# Antibody Fv variants against a Listeria thermonuclease family protein

The target is a thermonuclease family protein from Listeria, possibly a single domain of it.

Target sequence: MIDGDTLILAMGNQQKRVRLLLIDTPESVKPGVSVQPVAKEASDYLKESLTDQDVTYAYDLGNKQDKYGRELCYVFVEGTLVQKDLIERGYGIVRYAEAPNTTYLEELKNAEKIAKEQHFGVWGIDDYVQSKNGDEWFCCKVF

Starting Fv, numbered sequentially along each chain: VH: QVQLQQSGDDLVKPGASVKLSCKASGYTFTSYNMDWIKQRPGQGLEWIGRIKPKKGKIYYNEIFKGKATLTVDISSSTAYIQLSSLSSEDSAVYFCARYGLLDGYMAYWGQGTSVTVSS VL: DIQMTQSPASLSASVGETVTITCRTSGDIFVNLAWYQQKQGKSPQLLVYNAAFLADGVPSRFSGSGSVTQYTLKISSLQPEDFGNYYCQHNNFKSSTFGGGTKVEIK

Computed backbone of the complex, before any changes:
């Protein structure tokens, strides 16, 4: 399964679920709930950007897996950090920063600041990204 | 250092064909795409097509189908464009550029090859 | 099949002035837009990618902005080395389209 922040990657001889470190993206829309066009766009973009590419991954300094058994990784294509590219386009926000899994945190926050100032993607939808005490999340209500 | 070294300029007769080369170095050739761009004297940039070296997939600008043929030689890290049935409209500088969407688009360009079609 | 309309086709400006170049698209390109500078007889050089992000080594007097169908390159405090041609470009995984170009000349 692929959405904007979760992938399936071949890691050695196994396929594993990978959760992208330091990013949250909108979830896919379920029947009967509000449409989240940026969610589909983020998922489609990530899938296209990884198709037929040499993908590499790296763990950070902290836990290598979350409580659901997903691998906590940075993912790279063409020398570029995928989390950063998603954030630059406004397809995701910086989230889930928990030391010591914060090696790229400042780089991602810098990219997020520009995307926010430019109203890219999720930042172009009023009140969609909410924040409190330095934490950010997507509002599940449209209105 | 990423480098794209293009073949030397050509003077050709109408109706002939020419094959231009773009030798890549300083990166893994199969990890990026190669794009070709045409620029007539005093004119803007015109995208010709893109080739994915690893699997040989090619995307053409429709107006260059039948005119341009893109190929690669992975063993020599070289991309090629062949231009057929040359006319004066084909007189231009032809650039290769490495394309990667996650690379900030075309950060690396060859120096260009000038093709002159003269009667 | 995204069409790109770049304006103006040319402009004249003095050193120290601020200029703005606009690129309009026929449909939403979701900030998949780059800006290039080309000096006479040289290859294009990337200035801005993803509409607003400066390429490595590009001076901060260059800035990009815009979304959906309208994008802008701003050059603040023009320098002698900034005169030349500028192109916008839309890319996706299968194709690319360049704008018609803007010539920035010294007044």
């Amino acid at each position: 399964m692929i959405d904007g922040d979760t992938l399936i990657l071949a890691m050695g001889n196994q396929q594993k679920r990978v959760r992208l470190l330091l990013i949250d993206t909108p979830e896919s829309v379920k029947p009967g709930v509000s449409v989240q066009p940026v969610a589909k766009e983020a998922s489609d973009y990530l899938k296209e950007s990884l198709t037929d590419q040499d993908v590499t991954y790296a763990y950070d300094l902290g836990n290598k897996q979350d409580k659901y058994g997903r691998e906590l990784c940075y993912v790279f294509v063409e020398g570029t950090l995928v989390q950063k590219d998603l954030i630059e386009r406004g397809y995701g926000i910086v989230r889930y920063a928990e030391a010591p899994n914060t090696t790229y945190l400042e780089e991602l926050k810098n990219a997020e600041k520009i995307a926010k100032e430019q109203h890219f993607g999720v930042w172009g939808i009023d009140d969609y990204v909410q924040s409190k005490n330095g934490d950010e999340w997507f509002c599940c209500k449209v209105f | 250092q990423v480098q794209l070294q293009q073949s030397g300029d050509d003077l050709v007769k109408p109706g002939a064909s020419v094959k231009l080369s773009c030798k890549a170095s300083g990166y893994t050739f199969t990890s990026y795409n190669m794009d070709w761009i045409k620029q007539r004297p005093g004119q803007g940039l015109e995208w010709i097509g893109r080739i994915k070296p690893k699997k040989g997939k090619i995307y053409y600008n429709e107006i260059f189908k039948g005119k341009a043929t893109l190929t690669v030689d992975i063993s020599s890290s070289t991309a090629y464009i062949q231009l057929s049935s040359l006319s004066s409209e084909d007189s231009a500088v032809y650039f290769c550029a490495r394309y990667g969407l996650l690379d900030g688009y075309m950060a690396y360009w060859g120096q260009g090859t000038s093709v002159t079609v003269s009667s | 099949d995204i069409q790109m309309t770049q304006s103006p086709a040319s402009l004249s400006a003095s050193v120290g002035e601020t200029v703005t170049i606009t690129c309009r698209t026929s449909g939403d390109i979701f900030v998949n837009l780059a800006w290039y500078q080309q000096k006479q007889g040289k290859s294009p050089q990337l200035l801005v990618y993803n509409a607003a992000f400066l390429a490595d080594g590009v001076p901060s007097r260059f800035s990009g902005s815009g979304s959906v169908t309208q994008y802008t390159l701003k050059i603040s405090s023009l320098q002698p080395e900034d005169f030349g041609n500028y192109y916008c470009q839309h890319n996706n995984f299968k194709s690319s389209t360049f704008g018609g170009g803007t010539k920035v000349e010294i007044k």

All structures and outcomes here come from computed predictions, and no affinity has been measured.

## 1. VH L101->R

Checked in silico, VH L101->R in CDR-H3 looks like a binding upgrade over the starting design. The leucine packs against target Y45. Arginine hydrogen-bonds to that tyrosine, rests on target S49 and forms a salt bridge with target D85, while its backbone hydrogen-bonds to target E78. These polar contacts presumably outweigh the nearby positive charge of target R89. The replacement is carried forward.

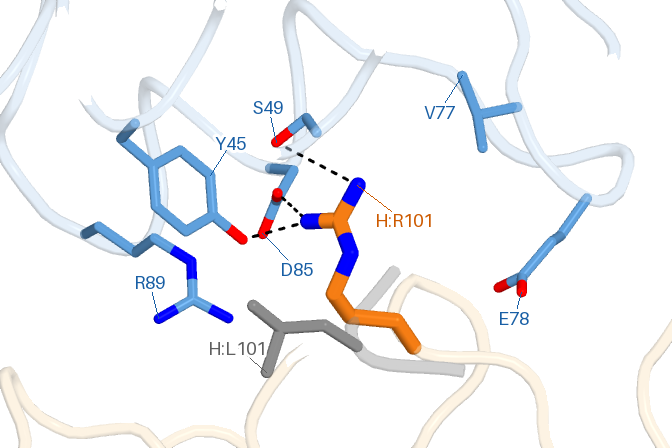
VH L101->R is shown with target Y45, S49, E78, D85 and R89, with the old side chain gray, the new one orange and target residues blue. Throughout, dashed lines are the polar contacts of just the one model drawn; the text counts only contacts that most of the models share.

## 2. VH G104->L

The next model carries VH G104->L in CDR-H3, which appears to impair binding severely relative to the best design so far. The glycine makes no consistent target contact, and the leucine variant cannot be placed reliably. Leucine may disturb the loop in this background, but the contacts offer no explanation. Glycine stays.

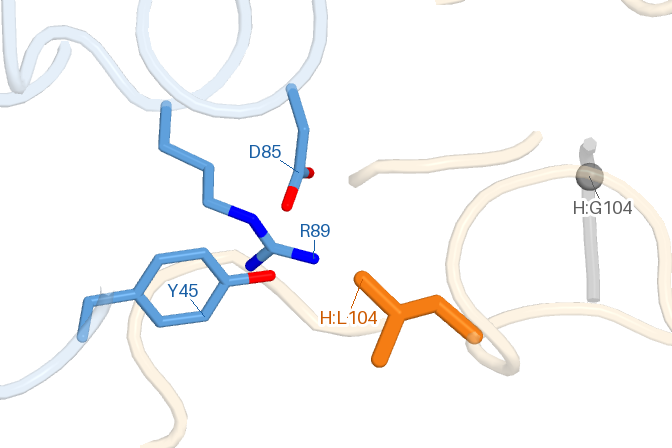
VH G104->L is laid onto the earlier design's pose, near target Y45, D85 and R89.

## 3. VL F93->Y

Set against the best design so far, VL F93->Y in CDR-L3 has far inferior predicted binding. The phenylalanine lies against Y45, E48 and S49 on a target helix, whereas the tyrosine variant has no dependable binding geometry. The added hydroxyl may lack room or a hydrogen-bonding partner. Phenylalanine is retained.

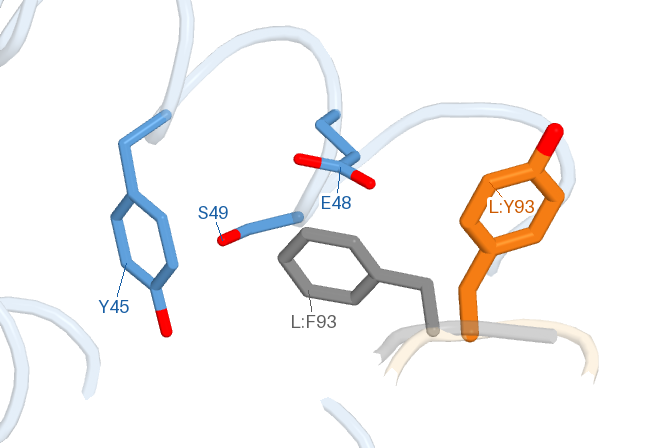
VL F93->Y is shown with target Y45, E48 and S49.

## 4. VL F53->L

The VL F53->L replacement in CDR-L2 is predicted to compromise affinity heavily and is dropped. The phenylalanine covers target E88, A111 and I114, a largely nonpolar helical patch. With leucine, the model settles on no convincing complex. Leucine is also hydrophobic, so the ring's size or flatness probably matters.

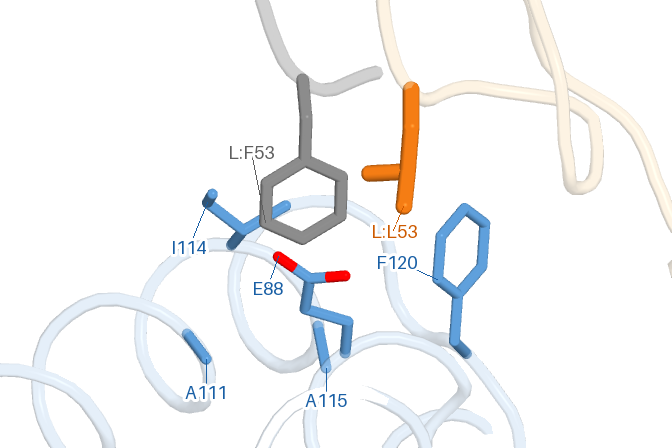
VL F53->L is shown with target E88, A111, I114, A115 and F120.

## 5. VL F93->W

The VL F93->W variant probably binds much worse, according to the model, and is set aside. Phenylalanine's packing on target Y45, E48 and S49 gives way to an uncertain placement of the Fv. Both tyrosine and tryptophan enlarge the side chain and add a polar group, which suggests that this site prefers a compact, nonpolar ring.

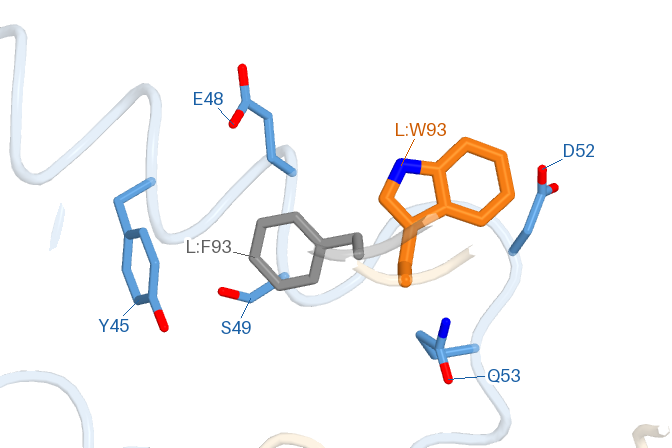
VL F93->W is shown with target Y45, E48, S49, D52 and Q53.

## 6. VL F30->L

In silico, VL F30->L in CDR-L1 looks like a downgrade. The backbone of F30 hydrogen-bonds to target R89, while leucine only grazes target R89 and Y91. Because the lost bond involves the main chain, the ring may act indirectly by holding the loop in position. Phenylalanine stays.

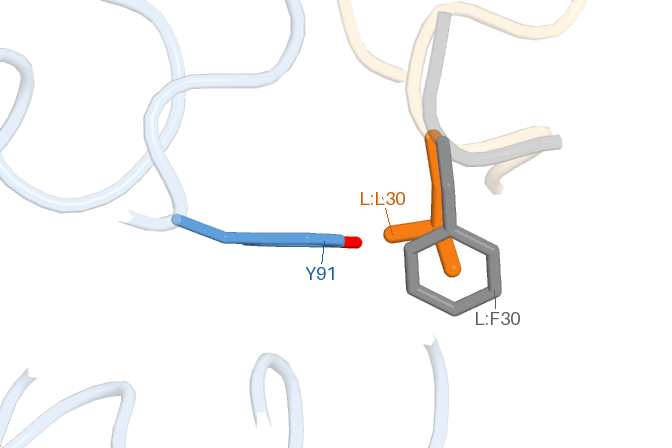
VL F30->L is shown with target Y91.

## 7. VL F53->I

Modeling VL F53->I indicates sharply impaired binding, and the replacement is discarded. The ring's contacts with target E88, A111 and I114 have no trustworthy counterpart, since the isoleucine variant's position is unresolved. Together with the leucine result, this suggests that a branched aliphatic chain cannot supply the broad face this patch favors.

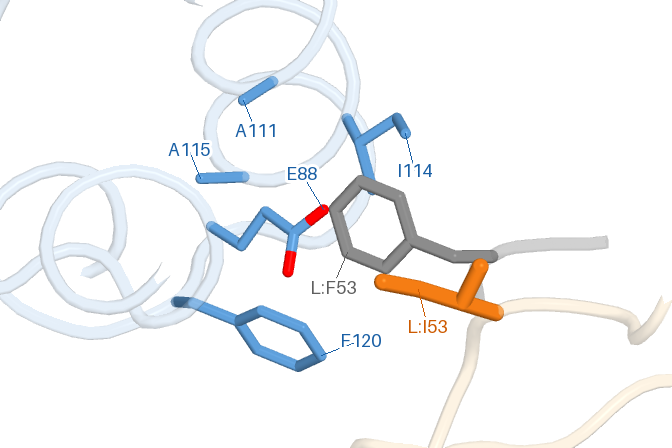
VL F53->I is shown with target E88, A111, I114, A115 and F120.

## 8. VH S31->Y

Compared with the best design so far, VH S31->Y in CDR-H1 is inferior in predicted binding. Serine only brushes target E78 and G79, whereas tyrosine packs against target D54. The new contact brings no net benefit, possibly because covering a carboxylate with a ring costs it favorable contact with water. Serine is retained.

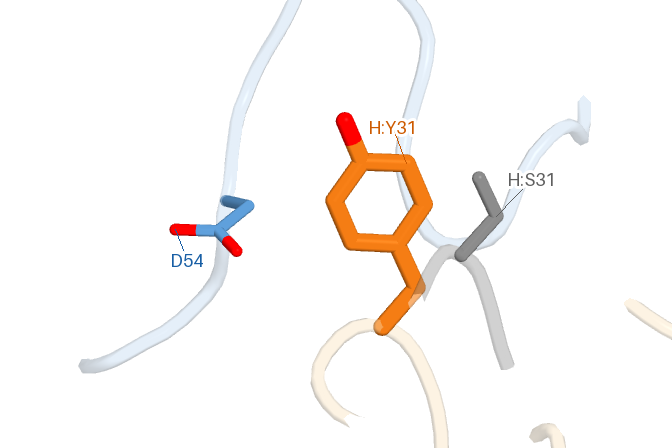
VH S31->Y is shown with target D54.

## 9. VH Y32->E

The VH Y32->E replacement in CDR-H1 greatly compromises predicted affinity and is not kept. Tyrosine packs against target E78, while the glutamate variant yields no credible arrangement of the complex. Losing the ring and bringing a negative charge toward an acidic residue are both plausible causes.

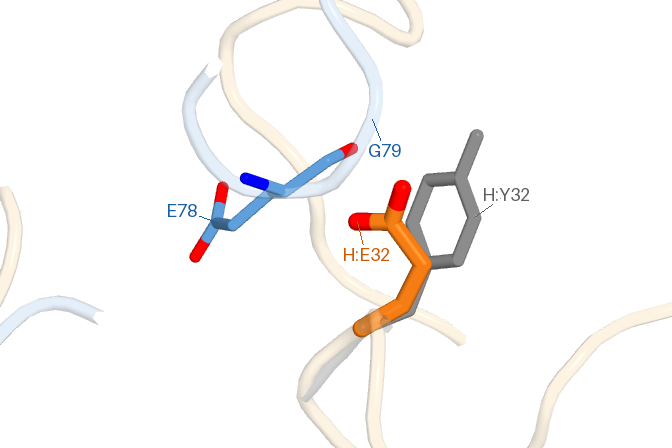
VH Y32->E is laid onto the earlier design's pose, near target E78 and G79.

## 10. VH Y32->F

The VH Y32->F variant probably binds better, as modeled. Phenylalanine preserves tyrosine's packing on target E78 and extends it to target G79. The ring therefore seems to be the useful part, and removing the hydroxyl may let it sit closer to this target loop. The replacement joins VH R101 in the best design so far.

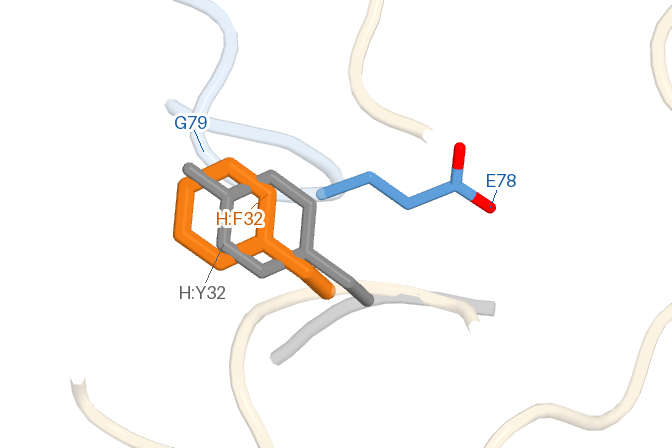
VH Y32->F is shown with target E78 and G79.

## 11. VH G104->L

Checked computationally with VH F32 now present, VH G104->L looks like a downgrade. Glycine has no stable target contact, and leucine makes only glancing contact with target Y45 and R89. Nearby, VH L102 gains packing on target S49, and VH R101 is no longer close to target R89. These apparently favorable shifts do not explain the loss. Glycine stays.

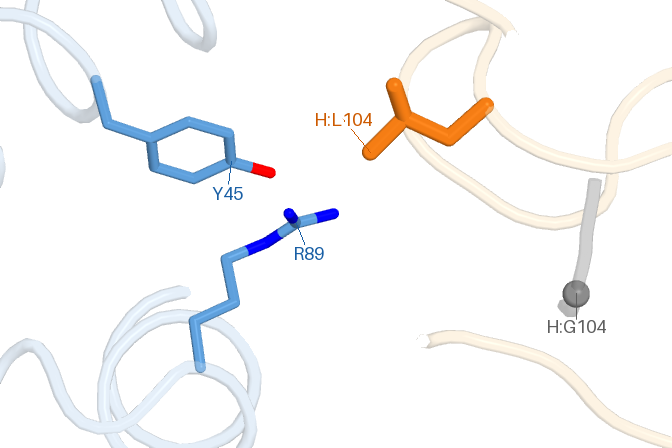
VH G104->L is shown near target Y45 and R89, with the old binder laid onto the new pose.

## 12. VL Y49->H

The framework replacement VL Y49->H appears in the model to impair binding and is dropped. Both tyrosine and histidine hydrogen-bond to target E88, and VL F53 gains packing on target F120 in the variant. The contacts do not account for the decline, although the smaller ring might support the neighboring loops less well.

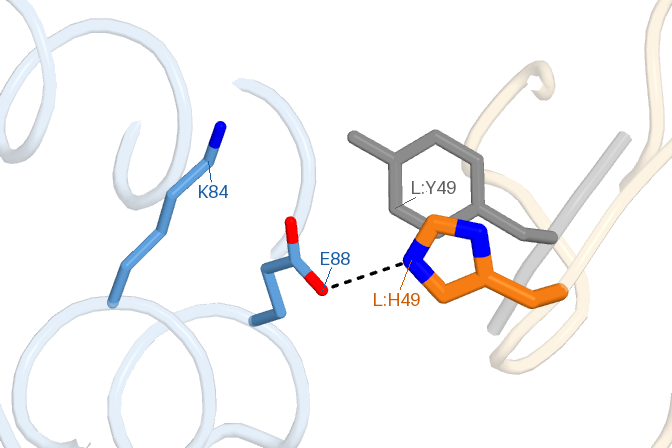
VL Y49->H is shown with target K84 and E88.

## 13. VH D103->R

Set against the best design so far, VH D103->R in CDR-H3 shows superior predicted binding. Aspartate makes no lasting target contact. Arginine packs on target T80 and forms a salt bridge with target E88, despite lying near the positive charge of target K84.

VH R101 also gains hydrogen bonds to the backbone of target E48 and S49, packs on target Q53 and is clear of target R89. The benefit may thus reflect both a better charge match and a repositioned loop. The replacement is carried forward.

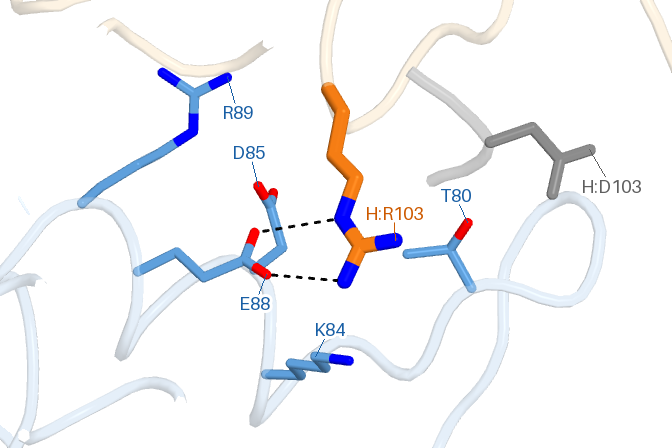
VH D103->R is shown near target T80, K84, D85, E88 and R89, with the old binder laid onto the new pose.

## 14. VH R101->G

The VH R101->G replacement is expected to compromise affinity. Arginine at this stage forms a salt bridge with target E48 and engages target S49, Q53 and E78, while glycine merely skims target E78 and T80. Elsewhere, VH F32 picks up target G79, VH N33 hydrogen-bonds to target E78, and the VL F30 backbone bonds to target R89. These gains seemingly cannot replace the long, charged side chain, so arginine stays.

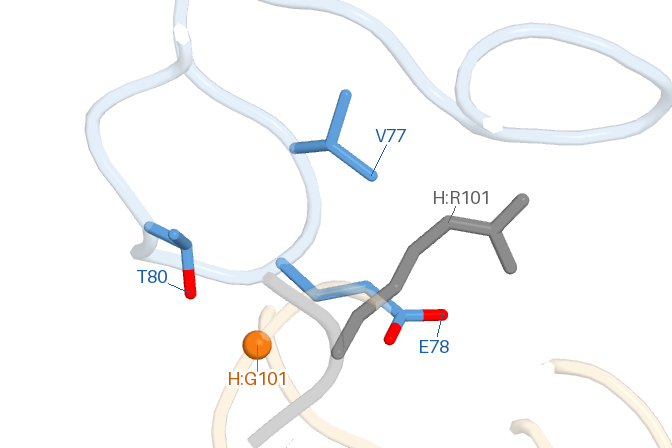
VH R101->G is shown near target V77, E78 and T80, with the old binder laid onto the new pose.

## 15. VH G100->K

By prediction, the VH G100->K variant in CDR-H3 probably binds better. Glycine scarcely reaches target E78. Lysine packs against that residue and hydrogen-bonds to its backbone and to target T80, so its length and donor group seem well suited to this loop.

The VH L102 backbone also gains a bond to target E78. VL N50 adds a hydrogen bond to target D85 and packing on target R89, while VL Y49 loses its bond to target E88. The replacement is carried forward.

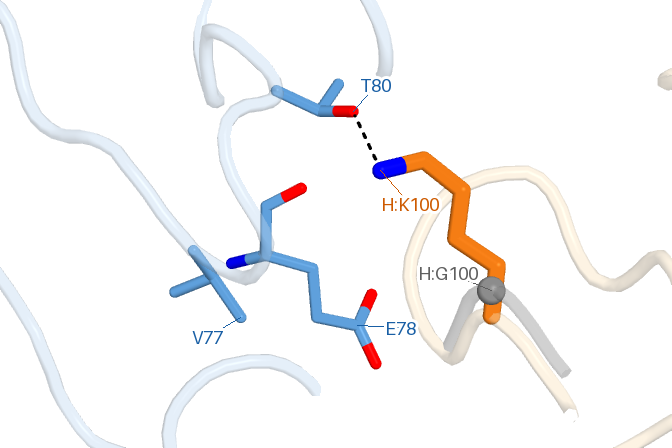
VH G100->K is shown with target V77, E78 and T80.

## 16. VH R101->P

Examined in silico, VH R101->P looks like a major downgrade and is discarded. Arginine's contacts with target E48, S49, Q53 and E78 give way to faint contact with target Q53 and V77. VH K55 and K57 lose target D52, and VH K100 loses its bond to the target E78 backbone.

VH L102 gains contacts with target S49 and R89, and VL Y49 regains target E88, but these do not compensate. Like glycine, proline removes the charged side chain, and its constrained backbone may also distort CDR-H3.

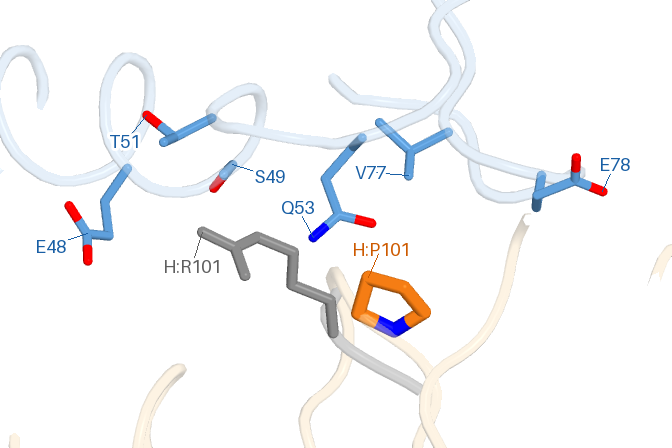
VH R101->P is shown with target E48, S49, Q53, V77 and E78.

## 17. VH G104->L

Modeled with VH K100 and R103 in place, VH G104->L appears to leave binding essentially unaffected. Glycine grazes target R89, and leucine grazes target Y45 and R89. VL F30 and Y49 gain hydrogen bonds to target R89 and E88, respectively, while VH K55 loses packing on target D52 and VL N50 loses packing on target R89. These shifts may cancel. The cost of leucine evidently depends on the surrounding sequence, and glycine is retained.

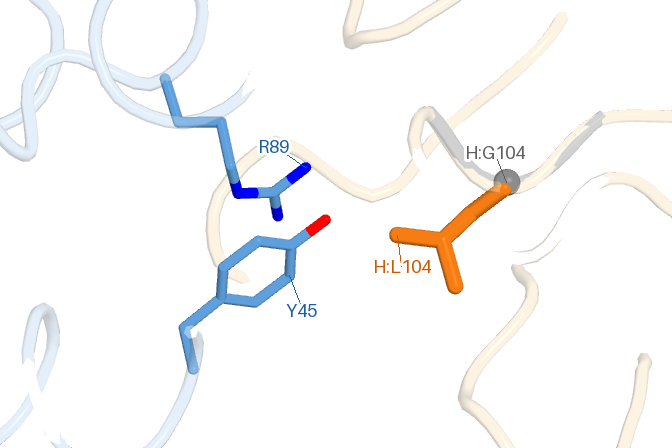
VH G104->L is shown with target Y45 and R89.

## Final design and target preferences

The best design overall combines VH Y32->F, G100->K, L101->R and D103->R with an unchanged VL. It is predicted to bind far better than the starting design, and its interface is modeled with confidence.

Final sequence: VH: QVQLQQSGDDLVKPGASVKLSCKASGYTFTSFNMDWIKQRPGQGLEWIGRIKPKKGKIYYNEIFKGKATLTVDISSSTAYIQLSSLSSEDSAVYFCARYKRLRGYMAYWGQGTSVTVSS VL: DIQMTQSPASLSASVGETVTITCRTSGDIFVNLAWYQQKQGKSPQLLVYNAAFLADGVPSRFSGSGSVTQYTLKISSLQPEDFGNYYCQHNNFKSSTFGGGTKVEIK

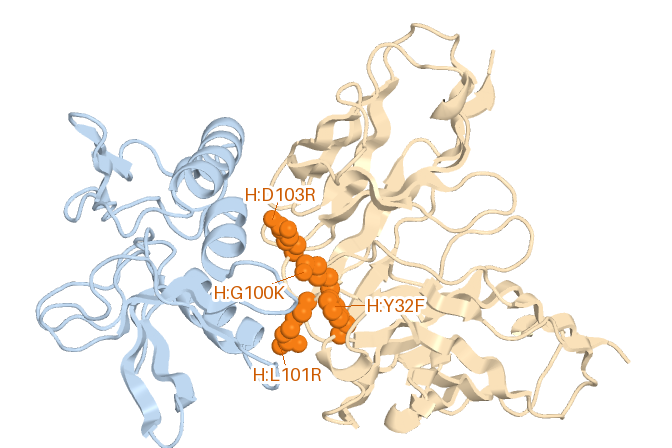
The final complex is shown with the target pale blue, the binder pale orange and the side chains that differ from the start as orange spheres.

The predictions favor long, basic side chains in CDR-H3. VH K100 engages target E78 and T80, VH R101 pairs with target E48, and VH R103 pairs with target E88. Among them, VH L102 supplies nonpolar packing on target V77, T80 and V82.

Phenylalanine is favored at VH 32 against target E78, at VL 53 against target E88, A111 and I114, and at VL 93 against target Y45, E48 and S49. VL F30 and Y49 also fare better than the smaller residues tried.

Other modeled contacts are untested by replacement. VH K55 and K57 meet target D52, VL N32 and N50 hydrogen-bond to target R89, with N50 also reaching target D85 and E88, and VL V31 and A52 pack on target F120.

The predictions disfavor glutamate at VH 32, glycine or proline at VH 101, leucine or isoleucine at VL 53, and larger, more polar rings at VL 93. Added bulk offers no modeled advantage as tyrosine at VH 31 or as leucine at VH 104.